The starting design was a 123-residue nanobody (VHH) directed at a CHRD domain-containing protein from Acetobacteraceae.

Target sequence: MPLSGAQQVPPLQIPGGGTAKLTYDPSTRVVTWSITYSGLSSPVTMAHFHGPVPEGKNAPVVLWLTKRNELGPSPITGRATLTPAQAEQFTKGLWYVNVHTQDNPAGEIRGQVVWPKA

Starting nanobody: QVQLVESGGGLVQAGGSLRLSCAASGSIDLIIKMGWYRQAPGKERELVAAITFQGFIKYADSVKGRFTISRDNAKNTVYLQMNSLKPEDTAVYYCNFWILLPVRGGEVLEEYWGKGTPVTVSS

The predicted pose of the binder on its target:
Amino acid sequence: MPLSGAQQVPPLQIPGGGTAKLTYDPSTRVVTWSITYSGLSSPVTMAHFHGPVPEGKNAPVVLWLTKRNELGPSPITGRATLTPAQAEQFTKGLWYVNVHTQDNPAGEIRGQVVWPKA
Amino acid sequence: QVQLVESGGGLVQAGGSLRLSCAASGSIDLIIKMGWYRQAPGKERELVAAITFQGFIKYADSVKGRFTISRDNAKNTVYLQMNSLKPEDTAVYYCNFWILLPVRGGEVLEEYWGKGTPVTVSS
Repeated sequence: MPLSGAQQVPPLQIPGGGTAKLTYDPSTRVVTWSITYSGLSSPVTMAHFHGPVPEGKNAPVVLWLTKRNELGPSPITGRATLTPAQAEQFTKGLWYVNVHTQDNPAGEIRGQVVWPKA
Repeated sequence: QVQLVESGGGLVQAGGSLRLSCAASGSIDLIIKMGWYRQAPGKERELVAAITFQGFIKYADSVKGRFTISRDNAKNTVYLQMNSLKPEDTAVYYCNFWILLPVRGGEVLEEYWGKGTPVTVSS
């Protein structure tokens, strides 16, 4: 799924972008992620899932994609087991990926989780 | 709620020094970024210096080599040591914090500004 400044709320006009590759196993509720990015304004500080909201709204952090004390190198990778409530939100497309940078603490590139219908 | 308390401004002669401090109090999960901005009369507010929780530091070009940002994480406090002050450094200085606050089910990121502390550098 593409990550861009245009998906921020309010939108940012920036040249950088990225891609989030997500996997999810409904039987285990395990999500995996691999996030790549380039051309960002400043170093990545953190990345998260946020939600639950539809596209076009901002929401709290619900899951860290980076460790709190880790600089955000590309690719950002990891895995987590979702709670049943988190899995419901995730599979309904109510989460978004947000990548934060030194110059854009509220987020620089963003993408809504798109989950295929079962 | 979070409150920011600034101190250390005032009047100083050119070539002198001042040290600003700003402390955050309240319910805080993590301070993401702390910094200092300034606004001179008739000008837009501009970044002076910032430090992230990972320790990345950024300075405005006009203050590099003269100003030093530092922090005390145990006290949720940021400092600005201003040396070799010039009349063009005259401005109101504002501390700025980006803070994760705990909420039900997660964390919310909010921006806070101090009320401002005047700095006047006389020639």

All structures and binding effects here came from computational prediction, with no laboratory measurement. Residues were numbered sequentially along each chain, not by an antibody scheme, and all mutations were in the binder.

In CDR1, binder D29 formed a salt bridge with target R68, L30 and I32 lay against target W64 and M46, and K33 hydrogen-bonded to the backbone of target Q102. In CDR2, binder T52, F53, Q54 and F56 together covered target P43, T45, R68, L71 and Q102, while K58 paired with target D103. In CDR3, binder W98 rested on target P105 and A106, L100 on target W64, and V103 on target P60. Binder E107 made polar contacts with target V61, W64 and R68. This design was the first template, meaning the best design so far, from which each mutant was made.

## Mutant 1

F53->Y + W98->G was predicted to be highly detrimental to binding relative to the template. Binder F53 had lain against target R68, and W98 against target P105 and A106. The mutant could not be placed reliably, so its contacts were unknown. Removing an entire indole ring seemed more disruptive than adding a hydroxyl, but the two effects were not separated. Neither mutation was kept.

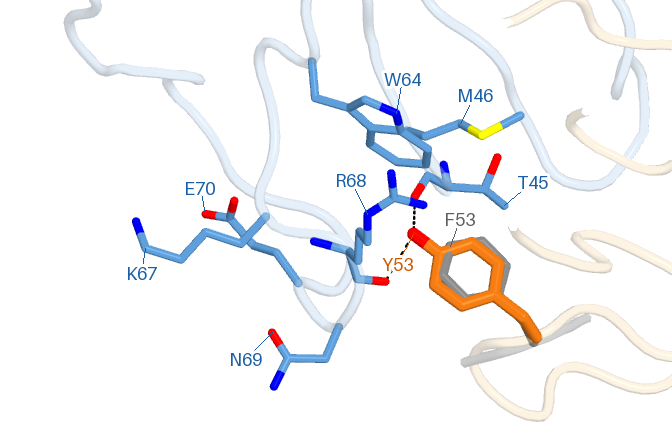
F53->Y is shown with the old side chain in gray, the new one in orange, and target residues, including W64, R68 and N69, in blue. The close-ups each come from a single predicted structure, whose polar contacts are dashed; some don't hold up in repeat predictions, and the text doesn't count them.

## Mutant 2

Following T52->V, predicted affinity increased over the template. Both side chains sat against target T45 and Q102. Valine has nearly the shape of threonine, with a methyl in place of the hydroxyl, so the gain probably came from putting a nonpolar group in a partly buried spot. This mutant became the template.

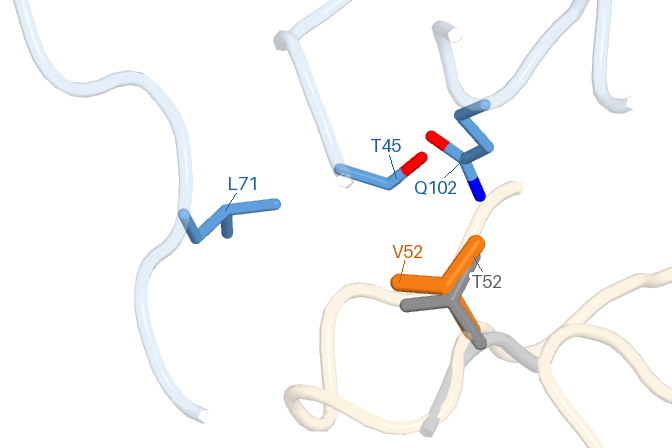
T52->V is shown beside target T45, L71 and Q102.

## Mutant 3

In the computational screen, L30->F was predicted to leave binding about unchanged. Leucine had touched target W64, and the larger ring reached target R68 as well. However, binder D29 lost its salt bridge to that arginine, so one contact may have offset the other. The template stayed as it was.

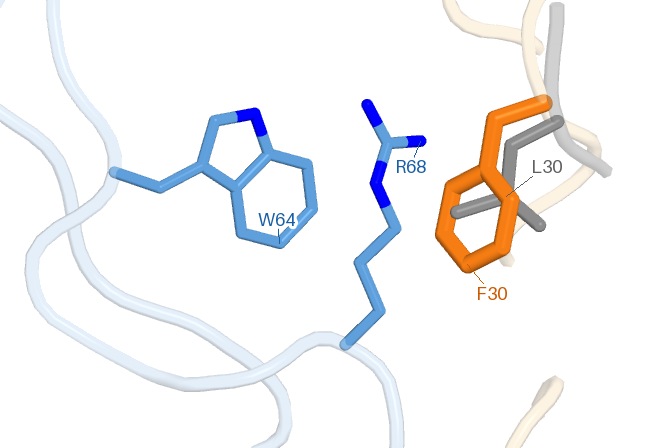
L30->F is shown with target W64 and R68.

## Mutant 4

For F56->H + L100->F, modelled affinity held steady. Binder H56 gave up target P43, stayed against target L71 and Q102, and added a hydrogen bond to the latter. At binder position 100, phenylalanine extended the contact from target W64 to M46, H48 and V61. The salt bridge from binder D29 was again lost. The wider contact brought no net gain, and the pair was dropped.

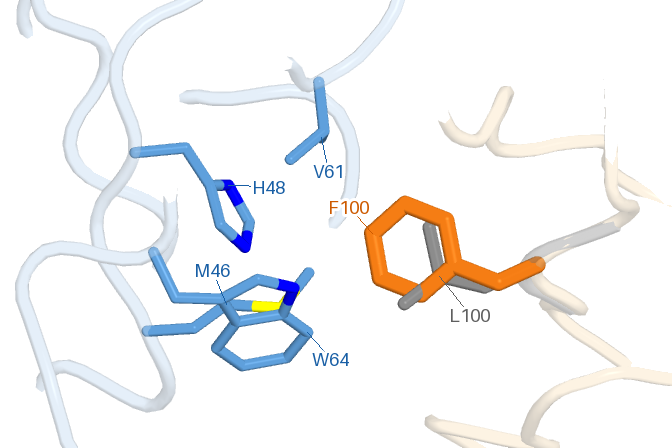
L100->F is shown among target M46, H48, V61 and W64.

## Mutant 5

L109->S was expected to be detrimental to binding compared with the template. Leucine had only grazed target M46, H100, P105 and A106, and serine retained just a faint contact with A106. Light nonpolar contacts may have added up to useful cover that a small polar side chain could not supply. Leucine was retained.

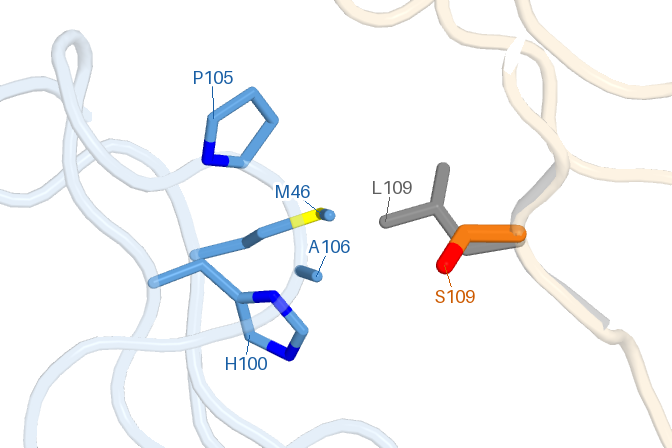
L109->S is shown near target M46, H100, P105 and A106.

## Mutant 6

After F53->L + V108->A, computed affinity stayed near the template's level. In this template binder F53 only brushed target R68 and N69, and leucine did the same. Alanine at binder position 108 loosened the contact with target P60, and the salt bridge from binder D29 disappeared. These contacts appeared to matter little, and the template was unchanged.

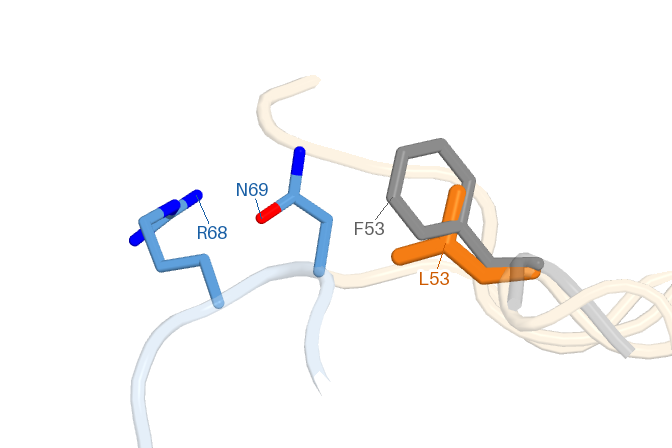
F53->L is shown with target R68 and N69.

## Mutant 7

L30->F + F53->H was predicted to strengthen binding. Binder F30 again spanned target W64 and R68, while H53 turned a glancing contact into a hydrogen bond with target N69. Because L30->F alone had been neutral on the same template, the gain pointed to histidine, by itself or together with F30. Its polar ring plausibly suited this polar target loop better than phenylalanine or leucine. Both mutations entered the template.

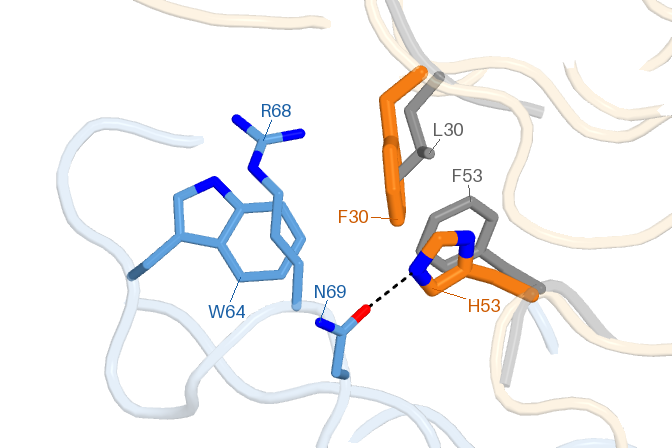
L30->F + F53->H is shown beside target W64, R68 and N69.

## Mutant 8

For A50->T + F56->L, predicted affinity improved. Binder A50 had skimmed target Q102, whereas threonine made no consistent target contact. Binder L56 met target P43, L71 and Q102 just as phenylalanine had, and binder Q54 lost a hydrogen bond to the backbone of target E70. The contacts did not explain the gain, and neither mutation could be credited alone. Both were carried into the template.

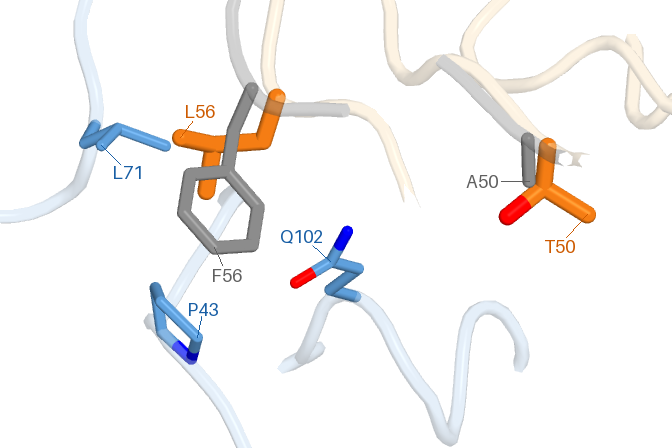
A50->T + F56->L is shown with target P43, L71 and Q102.

## Mutant 9

V52->E + Q54->R was modelled as strongly detrimental to binding. Binder E52 kept target T45 but lost Q102. Binder Q54 had hydrogen-bonded to the target backbone at T45 and R68, whereas arginine did so at V44, T45 and E70. Elsewhere, binder F30 left target W64, I32 left target P105, and H53 traded its bond with target N69 for one to the R68 backbone. Larger, charged side chains may have displaced the binder despite the new hydrogen bonds. The pair was discarded.

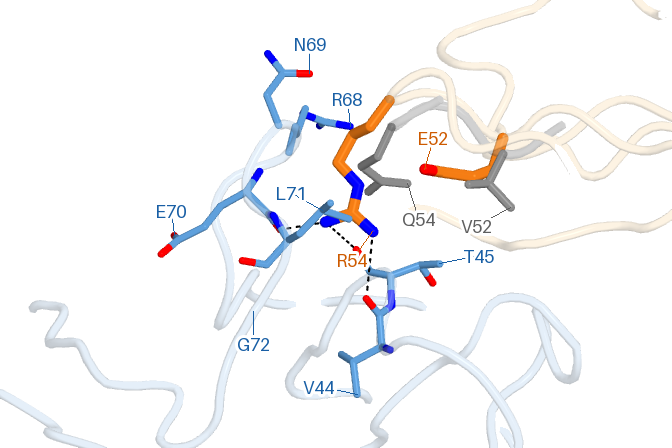
V52->E + Q54->R is shown with target V44, T45 and the stretch from R68 to G72.

## Mutant 10

With I57->L + L100->D, predicted affinity decreased from the template's level. Binder position 57 went from a faint contact with target Q102 to a hydrogen bond through its own backbone. Binder L100 had rested on target W64, but aspartate scarcely reached target W64 or R68. Binder I32 and L109 also lost target P105 and A106, respectively. A short, charged group was probably a poor partner for the tryptophan, though it was not tested alone. Neither mutation was kept.

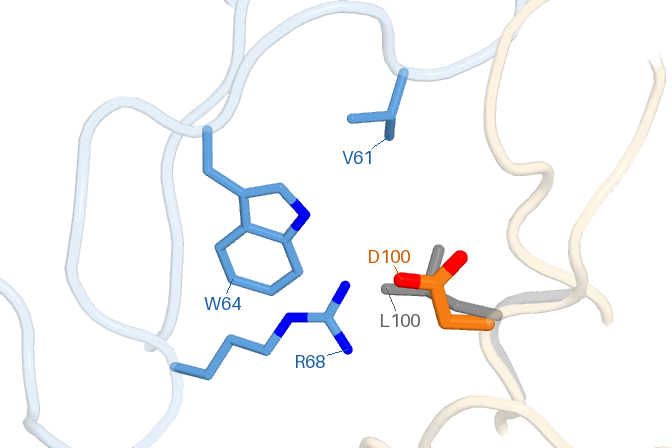
L100->D is shown near target V61, W64 and R68.

## Mutant 11

The screen predicted essentially unchanged binding for F30->Y + V103->I. Tyrosine kept the contacts with target W64 and R68, reached target M46, and hydrogen-bonded to the R68 backbone. Isoleucine sat on target P60 as valine had. Binder Q54 lost its own bond to that backbone and I32 lost target P105, possibly cancelling the additions. The template stood.

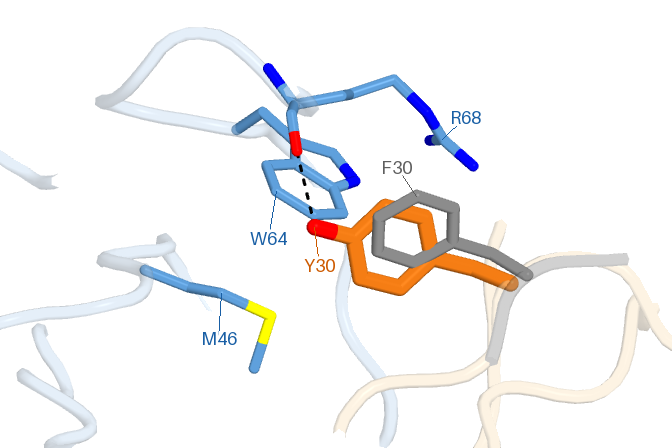
F30->Y is shown with target M46, W64 and R68.

## Mutant 12

For I57->P + K58->Q, computed affinity declined sharply. Binder K58 had formed a salt bridge with target D103, whereas neutral glutamine lay against target Q102. Proline, like isoleucine, hardly touched Q102. Binder I32 and K33 lost target P105, and H53 shifted its hydrogen bond from target N69 to the E70 backbone. The lost charge pair, a backbone distorted by proline, or both could have been responsible. The pair was dropped.

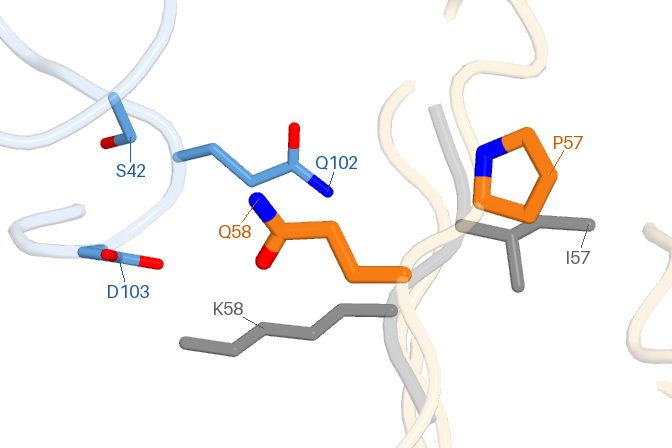
I57->P + K58->Q is shown beside target S42, Q102 and D103.

## Mutant 13

V52->T + Q54->N was predicted to harm binding relative to the template. Threonine kept target T45 and Q102 but reversed the favorable mutation of mutant 2. Asparagine, one carbon shorter than glutamine, lost the hydrogen bonds to the target backbone at T45 and R68 and touched only target L71. Binder H53 also switched from target N69 to the R68 backbone. Shorter reach may have added to the cost of the reversion, and neither mutation was retained.

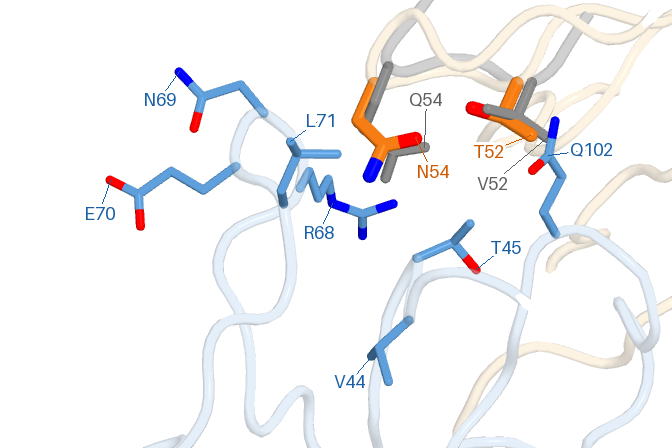
V52->T + Q54->N is shown with target residues including T45, R68, L71 and Q102.

## Mutant 14

Following D29->E, modelled affinity was maintained. By this stage binder D29 only grazed target R68, and glutamate found no stable partner. The position seemed peripheral, and the template kept aspartate.

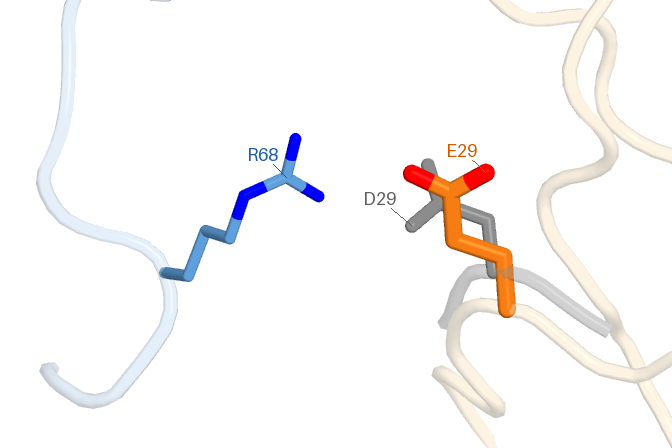
D29->E is shown with target R68.

## Mutant 15

D29->Q + F30->E was predicted to leave binding much the same. Binder Q29 lost the faint contact with target R68. Binder E30 replaced the ring's packing against target W64 and R68 with a salt bridge to R68, while binder I32 and L109 lost target P105 and A106. The new charge pair may have compensated for the lost packing. The template did not change.

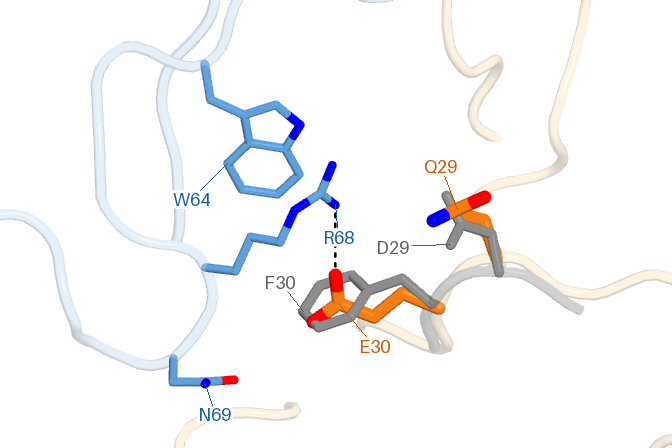
D29->Q + F30->E is shown near target W64, R68 and N69.

## Mutant 16

For V52->H, expected affinity declined. Histidine still met target T45 and Q102, but binder F30, I32 and H53 lost their respective interactions with target W64, P105 and N69. The same losses had accompanied glutamate here in mutant 9, suggesting that a larger residue at this position shifted the surrounding interface. Valine stayed.

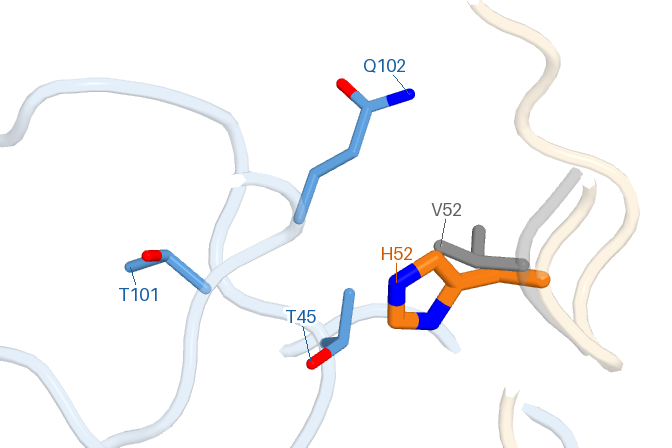
V52->H is shown with target T45, T101 and Q102.

## Mutant 17

V52->I + L56->F was computed to be detrimental to binding. Isoleucine kept target T45 and Q102, but binder F56 held only target P43, losing L71 and Q102. Binder Q54 no longer packed against target T45. New contacts from binder T50, Q54 and L100 to target Q102, E70 and M46, respectively, did not make up the difference. Extra bulk at two nearby positions may have crowded CDR2, and the pair was not kept.

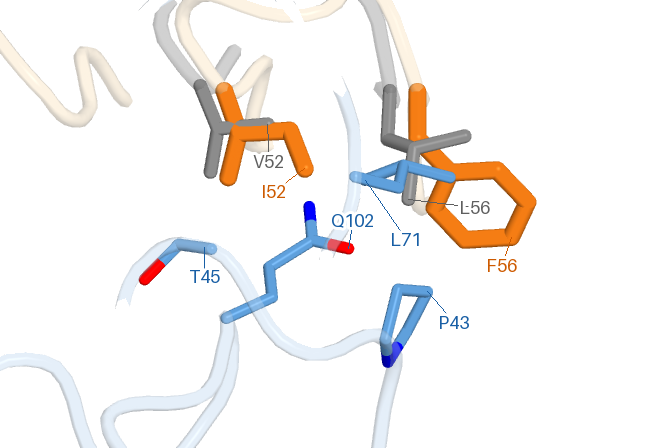
V52->I + L56->F is shown beside target P43, T45, L71 and Q102.

## The resulting design

The best design was mutant 8, which carried L30->F + A50->T + T52->V + F53->H + F56->L. It was predicted to bind far better than the starting nanobody, and its interface was modelled with confidence.

Final nanobody: QVQLVESGGGLVQAGGSLRLSCAASGSIDFIIKMGWYRQAPGKERELVATIVHQGLIKYADSVKGRFTISRDNAKNTVYLQMNSLKPEDTAVYYCNFWILLPVRGGEVLEEYWGKGTPVTVSS

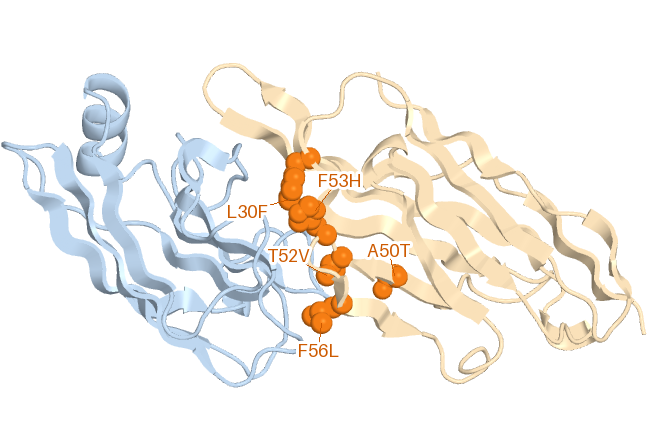
The whole final complex is shown with the target in pale blue, the binder in pale orange, and side chains that differ from the start as orange spheres.

## What the target wanted

The clearest predicted preferences lay in binder CDR2. The predictions favored small, nonpolar valine at position 52 against target T45 and Q102, and histidine at 53, hydrogen-bonded to target N69. On the less direct evidence of paired mutations, they favored glutamine at 54 to reach the target backbone, leucine at 56 (introduced with T50) against target P43, L71 and Q102, and lysine at 58 opposite target D103.

In CDR3 they favored hydrophobic cover, with binder W98 and L109 over the target patch around P105 and A106, and leucine or phenylalanine at 100 on target W64. Binder I32, K33 and E107 also held the final interface but were never varied. Binder position 30 accepted either an aromatic ring or glutamate beside target R68, and positions 29, 103 and 108 tolerated the mutations tried.

The predictions argued against bulk or charge at binder position 52 and a small polar residue at 109. They also disfavored mutants carrying glycine at 98, aspartate at 100, or proline at 57 together with loss of K58. Added contacts often brought no predicted gain when existing ones were lost elsewhere.